A binder for this site on the Lactococcus bacteriocin immunity protein has to cover hydrophobic side chains on both helices and loops while accommodating the charged groups and exposed backbone among them. Burying the greasy parts is generally favorable, but burying a polar group without a partner has a cost. The design here is a 94-residue minibinder that meets the site with its second and third helices. All structures and changes in binding are computed, and none has been checked by experiment.

Target sequence: MFYKKEIKFSDGELAFLDSIYNLSMSAEIKSDERNILLSAKKELEKTGNVPKSINDLMNSFRLGAVQRSLSKPVSEFYSKLYQSNSATSGLTKGVALSTALLPIWDS

Starting binder: SRAERYRRKLEELERAALREVRELLKMVEENDYLRQYIRFSGRIIREIVERGREKILEAIARGEGDEVLDRILEKARRLVSSRLRVMRVRAENQ

Here is the predicted structure of the unmutated complex.
């Protein structure tokens, strides 16, 4: 039996994973979008690398965003990632990401 | 009192939901990623209930009737149910 290194996610990283789970289950997204999200989920669970996963998802959805062809849920998700990823303050991106992705009552 | 009545309804919702969270954690004992997600989602359930309680108290302070309080309670039930559904799907399809 191999001992795996335990990956610990911060609350912001868990909010990102939560968003991927919920979007991948949405009936409102396109099948190619679902496949992109499921692939990102799998890779994130393997690596724990949230910054890479954000960049990869943004790259994968960029053309659809420019062409305005993304489903509404994915378009909203892309916008939140873009705003959070553009933050350059001394605050961690994790706090910005958690705030943007985790609307407890408004979802 | 009205406040206490709705508080008890929210407590019952939370208790039942967290019982299910504990059962789901047993199903996925060997999956560290999914256990972290389920525990996180259980914390969100507690926050939904807390936010619901706050909204009940605010509505009472505004003089709102039971119709408004019932809508707040039903929204809390919907939000909790939705989170449990996602957790169940992930636990069953791991």
């Amino acid at each position: 039996m191999f001992y795996k290194k335990e990956i610990k996610f911060s609350d912001g990283e868990l909010a990102f994973l939560d968003s991927i789970y919920n979007l991948s289950m949405s009936a409102e997204i396109k099948s190619d979008e679902r496949n992109i999200l499921l692939s990102a989920k799998k890779e994130l669970e393997k690596t724990g690398n949230v910054p890479k996963s954000i960049n990869d998802l943004m790259n994968s959805f960029r053309l659809g965003a420019v062409q305005r062809s993304l489903s509404k849920p994915v378009s909203e998700f892309y916008s939140k990632l873009y705003q959070s990823n553009s933050a350059t303050s001394g605050l961690t991106k994790g706090v910005a990401l958690s705030t943007a992705l985790l609307p407890i009552w408004d979802s | 009192s009205r406040a206490e009545r709705y508080r008890r309804k929210l407590e019952e919702l939370e208790r039942a939901a967290l019982r299910e969270v504990r059962e789901l954690l047993k199903m996925v004992e060997e999956n560290d990623y999914l256990r972290q997600y389920i525990r996180f989602s259980g914390r969100i359930i507690r926050e939904i209930v807390e936010r619901g309680r706050e909204k009940i108290l605010e509505a009472i302070a505004r003089g709102e009737g039971d119709e408004v309080l019932d809508r707040i309670l039903e929204k809390a039930r919907r939000l909790v149910s939705s989170r449990l559904r996602v957790m169940r799907v992930r636990a069953e399809n791991q």

Edits always refer to the binder, and each step is made on the current lead, initially the starting design.

Step 1 combines Y33R and L79F. Tyr33, on helix 2, lies against target Ile7, Phe9 and Glu45 and hydrogen-bonds to the Glu45 backbone; Leu79, on helix 3, touches target Trp105. Given these edits, the variant is expected to fall short of the current lead in binding. No reliable pose emerges, so contacts cannot explain the loss, and neither edit can be singled out.

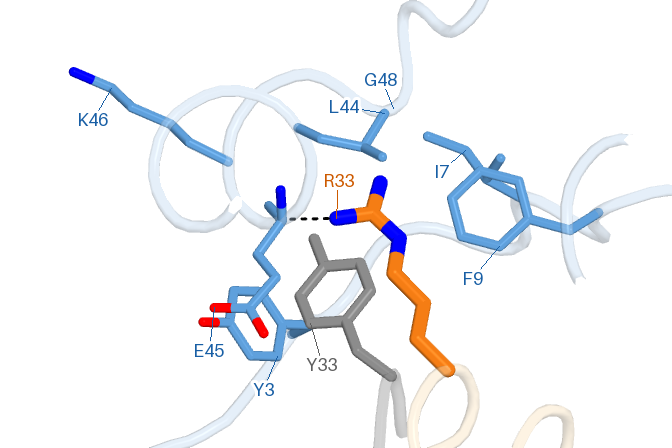
Y33R near target Ile7, Phe9 and Glu45, with the old side chain gray, the new one orange and target residues blue. The close-ups each come from a single predicted structure, whose polar contacts are dashed; some don't hold up in repeat predictions, and the text doesn't count them.

Step 2 makes Q36E and I44V on helix 2. Gln36 hydrogen-bonds to the backbone of target Ile7 and Phe9, while Ile44 meets target Leu102 and Ile104. Here the call is that predicted binding is down. The complex is too uncertain to inspect, but glutamate lacks glutamine's hydrogen-bond donor and valine is shorter than isoleucine, so either could contribute.

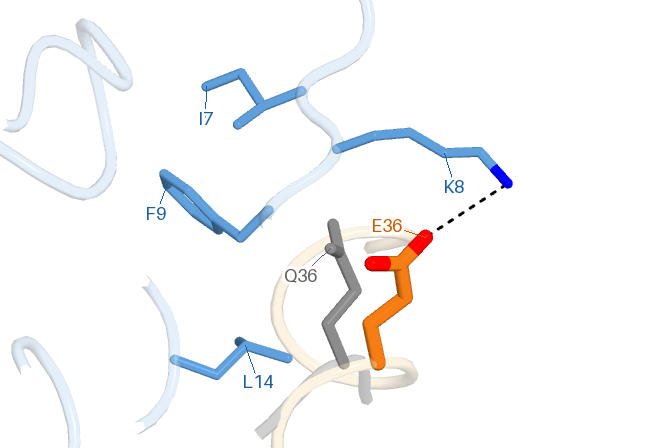
Q36E beside target Ile7, Lys8 and Phe9.

Step 3 is Y37L, replacing a helix 2 tyrosine that hydrogen-bonds to target Asp18 and rests against both it and Tyr21. This one is flagged as probably tighter in the model, and it becomes the current lead. Leu37 touches target Leu14, Leu17, Asp18 and Tyr21. Binder Arg90 also gains a salt bridge to target Asp18 and a hydrogen bond to Asn22, and is no longer close to target Lys41. The benefit may come from that rearrangement as much as from leucine itself.

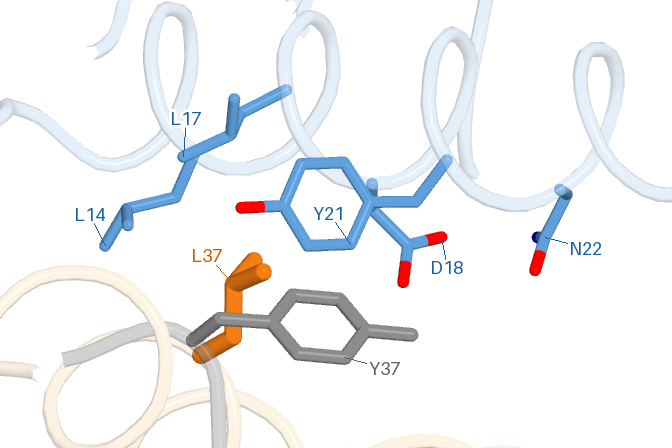
Y37L among target Leu14, Leu17, Asp18 and Tyr21.

Step 4 is F40S, on helix 2, where Phe40 spans target Asp11, Leu14, Ala15 and Leu102. With serine there, the variant is expected to bind far more weakly than the current lead. It cannot be placed on the target with confidence. The likely reason is that a small polar side chain cannot replace a ring joining hydrophobic surfaces from a target helix and loop.

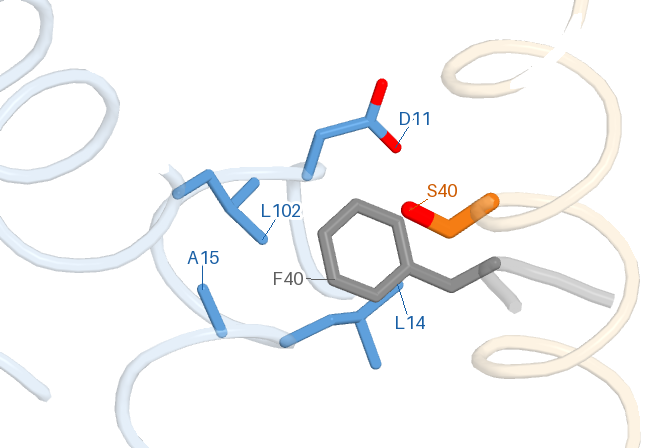
F40S with target Asp11, Leu14, Ala15 and Leu102.

Step 5 is A76K, at a helix 3 alanine touching target Trp105. The prediction is that binding goes down. Lys76 only grazes the tryptophan, and binder Lys55, Ile72 and Lys75 all lose contact with it. Alanine's small size probably leaves room for the indole ring to settle between the binder's helices.

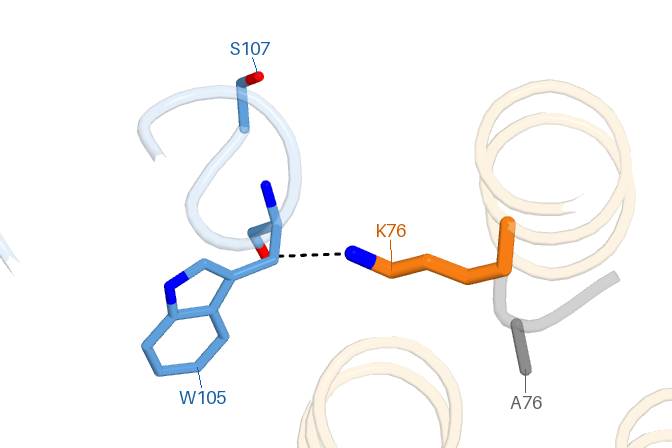
A76K next to target Trp105 and Ser107.

Step 6 is R90L, on helix 3. Arg90 forms a salt bridge with target Asp18, hydrogen-bonds to its backbone and to Asn22, and leans on Tyr21. The model flags the variant as probably tighter, so it becomes the current lead, carrying Y37L and R90L. Leu90 keeps only the Tyr21 contact, while binder Tyr33, Gln36 and Val86 gain packing against target Leu44, Phe9 and Asn22, respectively. Arginine's polar bonds may not have repaid the cost of desolvating and ordering it.

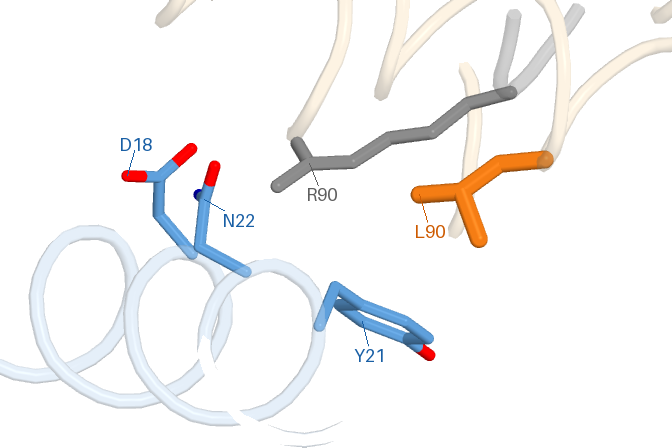
R90L facing target Asp18, Tyr21 and Asn22.

Step 7 pairs Q36R with F40H. Gln36 bonds to the backbone of target Ile7 and Phe9, and Phe40 covers target Leu14, Ala15 and Leu102. Given both edits, binding is expected to fall far short of the current lead's. There is no trustworthy pose. A more polar ring at 40 plausibly suits that patch poorly, echoing F40S, but arginine at 36 could also be responsible.

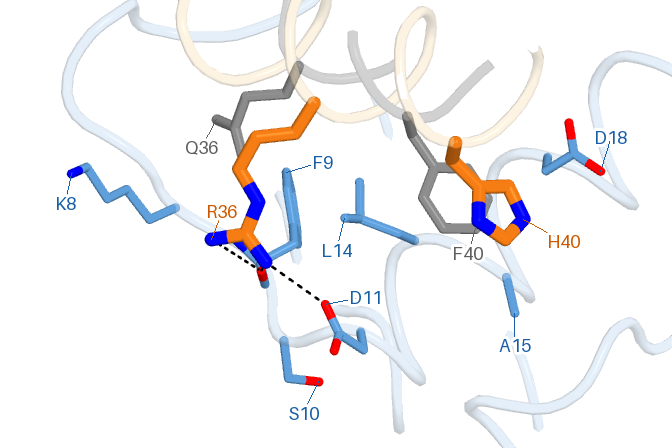
F40H and Q36R near target Phe9, Asp11, Leu14 and Ala15.

Step 8 is L37Y, restoring tyrosine where leucine now touches target Leu17 and Tyr21. The computed call is flat binding, so the current lead stays. Tyr37 regains its hydrogen bond to target Asp18, while binder Tyr33 trades target Leu17, Tyr21 and Leu44 for Ile7 and Gly48. Leucine's earlier advantage apparently depended on having arginine at 90.

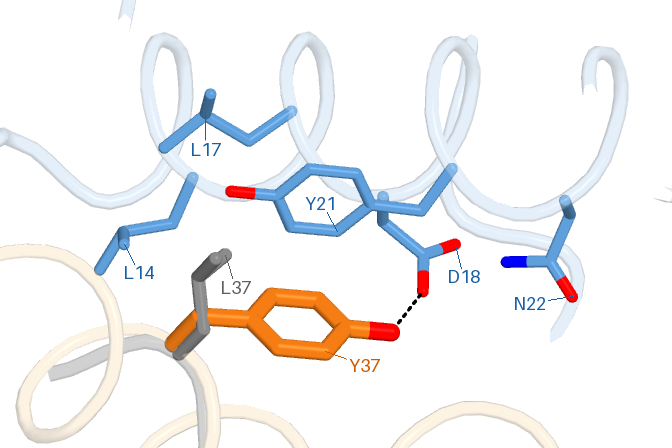
L37Y alongside target Leu17, Asp18 and Tyr21.

Step 9 is Y33I. In the current lead, Tyr33 contacts target Phe9, Leu17, Tyr21, Leu44 and Glu45, with a hydrogen bond to Tyr21. Modelled binding is probably indistinguishable, and the edit is not kept. Ile33 retains just Phe9 and Glu45, which suggests that tyrosine's extra reach brings little net benefit.

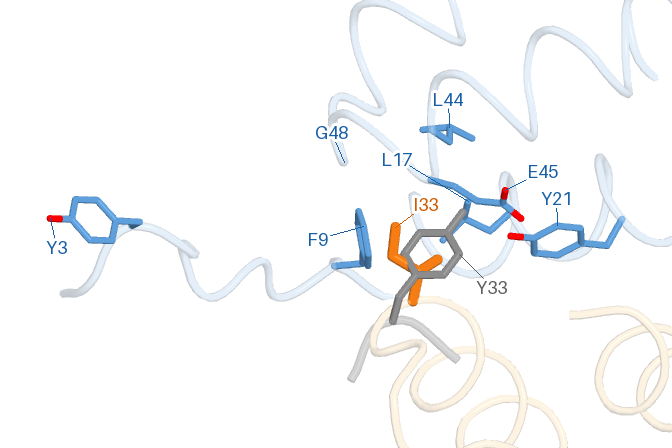
Y33I with target Phe9, Tyr21, Leu44 and Glu45.

Step 10 is L90W, enlarging the residue that rests on target Tyr21. The variant is expected to equal the current lead in binding, and leucine stays. Trp90 reaches target Asp18, Tyr21 and Asn22 and hydrogen-bonds to Asn22, but binder Tyr33 lets go of target Leu17, Tyr21 and Leu44. The gains and losses may cancel.

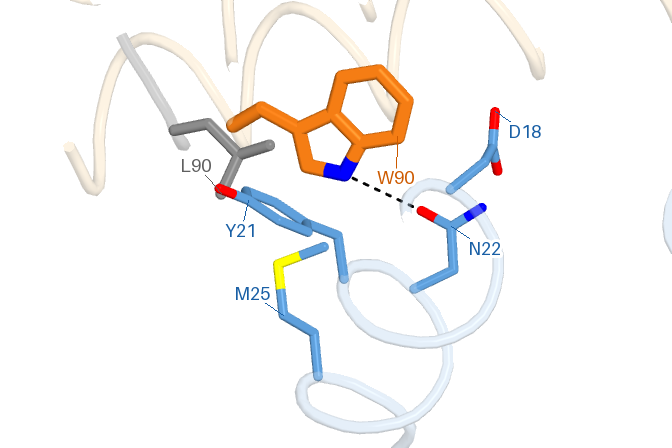
L90W beside target Asp18, Tyr21 and Asn22.

Step 11 is K55M, at a helix 2 lysine lying against target Trp105. Predicted binding is flat, so the edit is set aside. Met55 keeps that contact, and binder Asn31, Tyr33 and Leu34 pick up target Phe2 without evident benefit. Lysine's hydrocarbon stem probably matters more here than its charge.

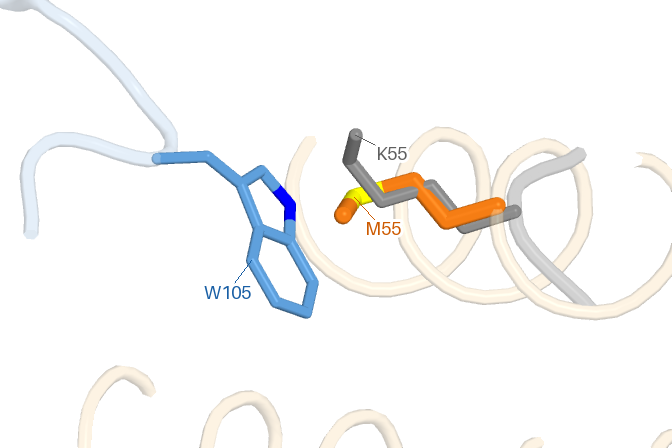
K55M next to target Trp105.

Step 12 combines Y33Q and R51M. Tyr33 sits among target Phe9, Leu17, Tyr21, Leu44 and Glu45, and Arg51, on helix 2, flanks target Trp105. The prediction flags this pair as probably far looser than the current lead. No dependable pose results. A polar side chain may suit the largely hydrophobic surroundings of 33 poorly, as in step 1, though neither step isolates that position.

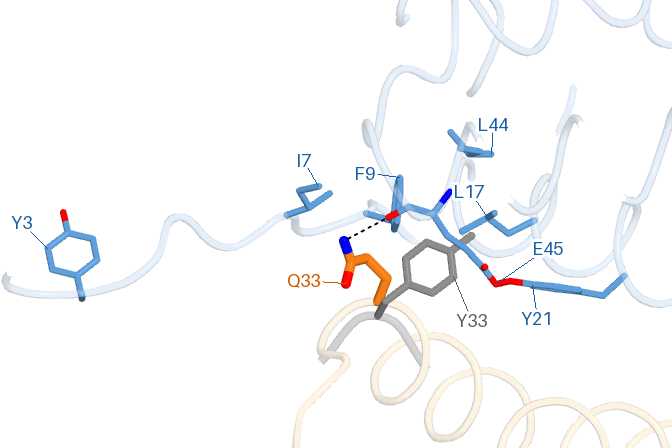
Y33Q among target Phe9, Leu17, Tyr21 and Leu44.

Step 13 joins L37Y to V86Q. Leu37 touches target Leu17 and Tyr21, and Val86, on helix 3, touches target Asn22 and Met25. Given the pair, the variant is expected to bind less well than the current lead. Tyr37 hydrogen-bonds to target Asp18, while Gln86 keeps Met25 but loses Asn22. Since L37Y alone is neutral, V86Q is the likelier cause, perhaps because an amide is a poorer neighbor for methionine.

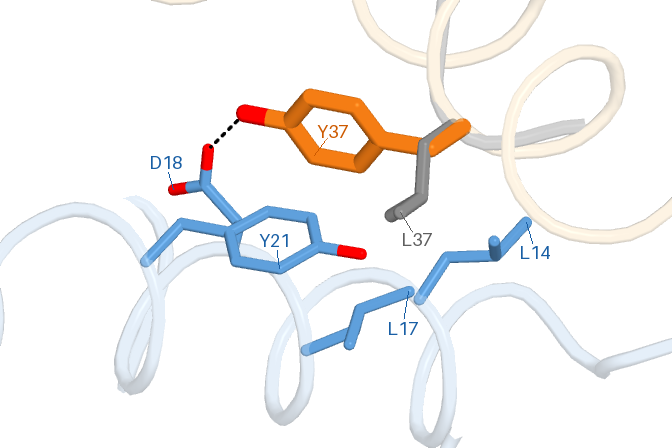
L37Y with target Leu14, Leu17, Asp18 and Tyr21.

Step 14 is L90G, removing the side chain that covers target Tyr21. The call from the model is that binding is down. Gly90 makes a backbone hydrogen bond to Tyr21, while binder Tyr33 loses its own bond to that residue. The new bond probably cannot replace nonpolar packing, and glycine may also destabilize the helix.

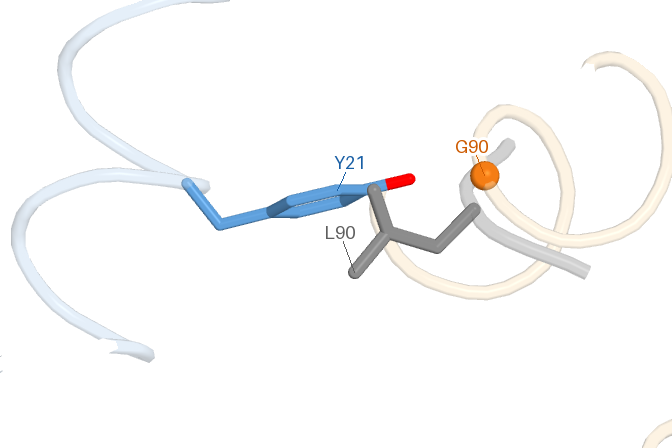
L90G beside target Tyr21.

Step 15 combines Y33I and L37Y. Tyr33 and Leu37 both touch target Leu17 and Tyr21, with Tyr33 also reaching target Phe9, Leu44 and Glu45. This variant is flagged as probably far tighter in the prediction, and it becomes the current lead. Ile33 fits against target Ile7, Phe9 and Glu45, while Tyr37 meets target Tyr21 and hydrogen-bonds to Asp18. Each edit alone is neutral, so the gain belongs to the pair. The positions are a helical turn apart, and a smaller residue at 33 may let Tyr37 sit better, although the contacts do not explain the size of the effect.

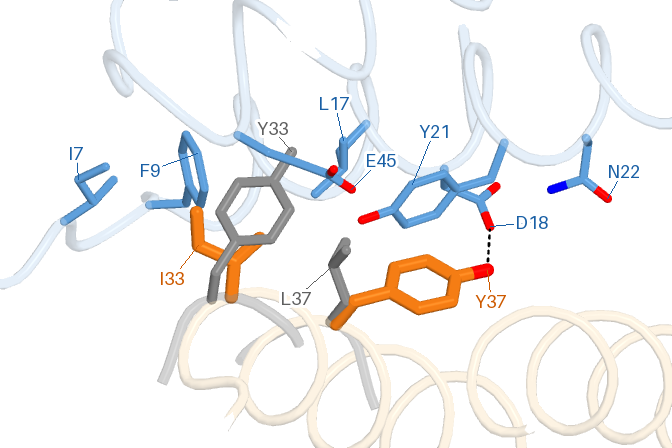
Y33I and L37Y with target Ile7, Phe9, Asp18, Tyr21 and Glu45.

Step 16 is R51Y, changing an arginine that borders target Trp105. The variant is expected to match the current lead in binding and is not carried forward. Tyr51 touches the same tryptophan, so an aromatic ring seems to offer nothing beyond what arginine supplies.

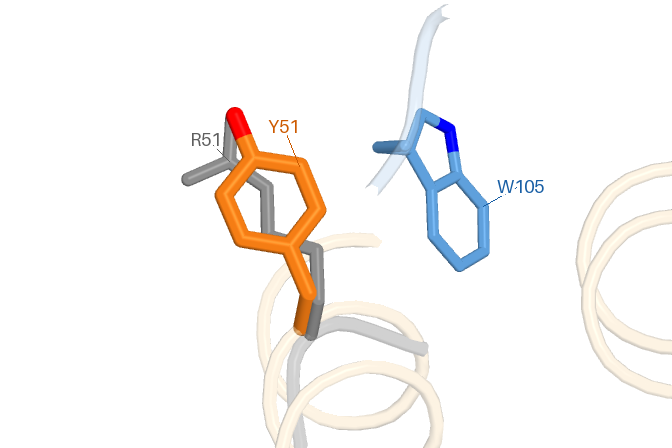
R51Y near target Trp105.

Step 17 makes Q36M and G52V on helix 2. Gln36 bonds to the backbone of target Ile7 and Phe9 and touches Lys8; Gly52 hardly reaches target Trp105. Computed binding is down. Met36 lies along the same loop without the hydrogen bonds, Val52 finds no lasting target contact, and binder Ile48 and Arg51 lose Trp105. Either the missing bonds or a disturbed tryptophan pocket could account for it.

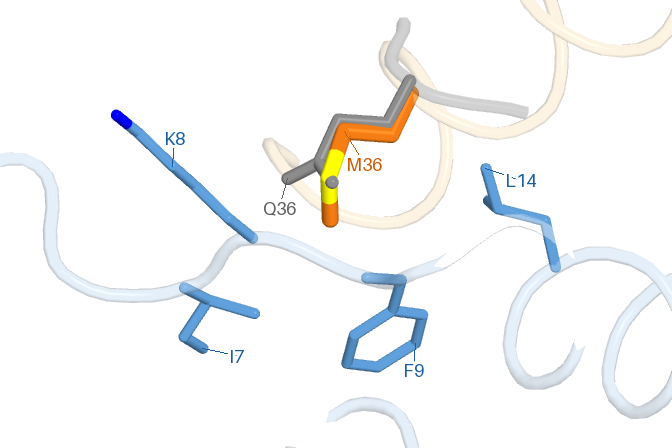
Q36M alongside target Ile7, Lys8 and Phe9.

Step 18 is L79I, at a leucine in contact with target Trp105. The model flags binding as probably indistinguishable from that of the current lead, which stays. Ile79 preserves the contact, suggesting that either branching pattern fits.

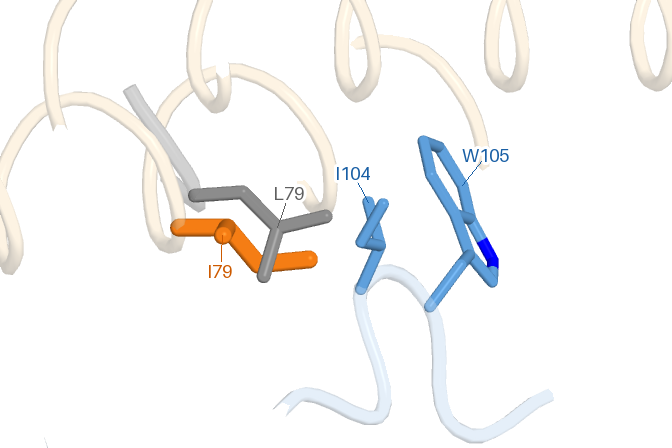
L79I with target Ile104 and Trp105.

Step 19 pairs R51D with K55R, both at residues resting against target Trp105. Given these edits, the variant is expected to equal the current lead in binding, and neither is kept. Asp51 and Arg55 both still touch the ring. Tolerance of a charge reversal suggests that this rim depends little on a particular charge.

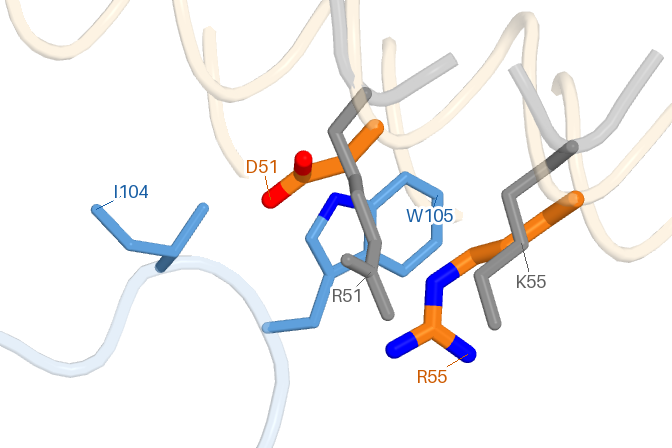
R51D and K55R near target Ile104 and Trp105.

The best design overall is the one from step 15, predicted to bind far better than the start and modelled with a confident interface. Because position 37 returns to tyrosine, it differs from the start only by Y33I and R90L.

Final binder: SRAERYRRKLEELERAALREVRELLKMVEENDILRQYIRFSGRIIREIVERGREKILEAIARGEGDEVLDRILEKARRLVSSRLRVMRVLAENQ

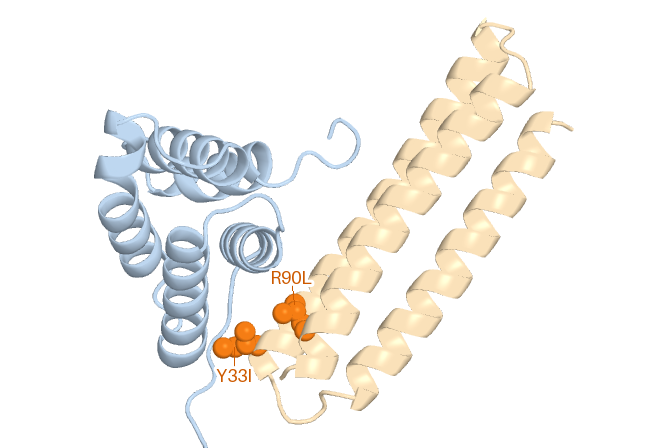
The whole final complex, with the target pale blue, the binder pale orange and side chains that differ from the start as orange spheres.

On binder helix 2, the predictions favor a large hydrophobic residue, Phe40, over target Leu14, Ala15 and Leu102. They favor Ile33 against target Ile7 and Phe9 together with Tyr37 bonded to target Asp18, and those two positions are best chosen jointly. Gln36 supplies an amide for the target's loop backbone; every variant replacing it fares worse, though always with a second edit present. On helix 3, the predictions favor a substantial nonpolar side chain at 90 against target Tyr21, with leucine and tryptophan comparable, and probably valine over glutamine at 86 beside target Met25.

Target Trp105 appears to need room, which binder Ala76 provides, while nearby positions 51, 55 and 79 accept some variety. The final model also retains salt bridges from binder Arg43 and Arg83 to target Asp11 and Asp18, respectively, though no edit tests them. The predictions argue against a small polar residue at 40, a long charged one at 76, glycine or arginine at 90 and, less certainly, strongly polar residues at 33.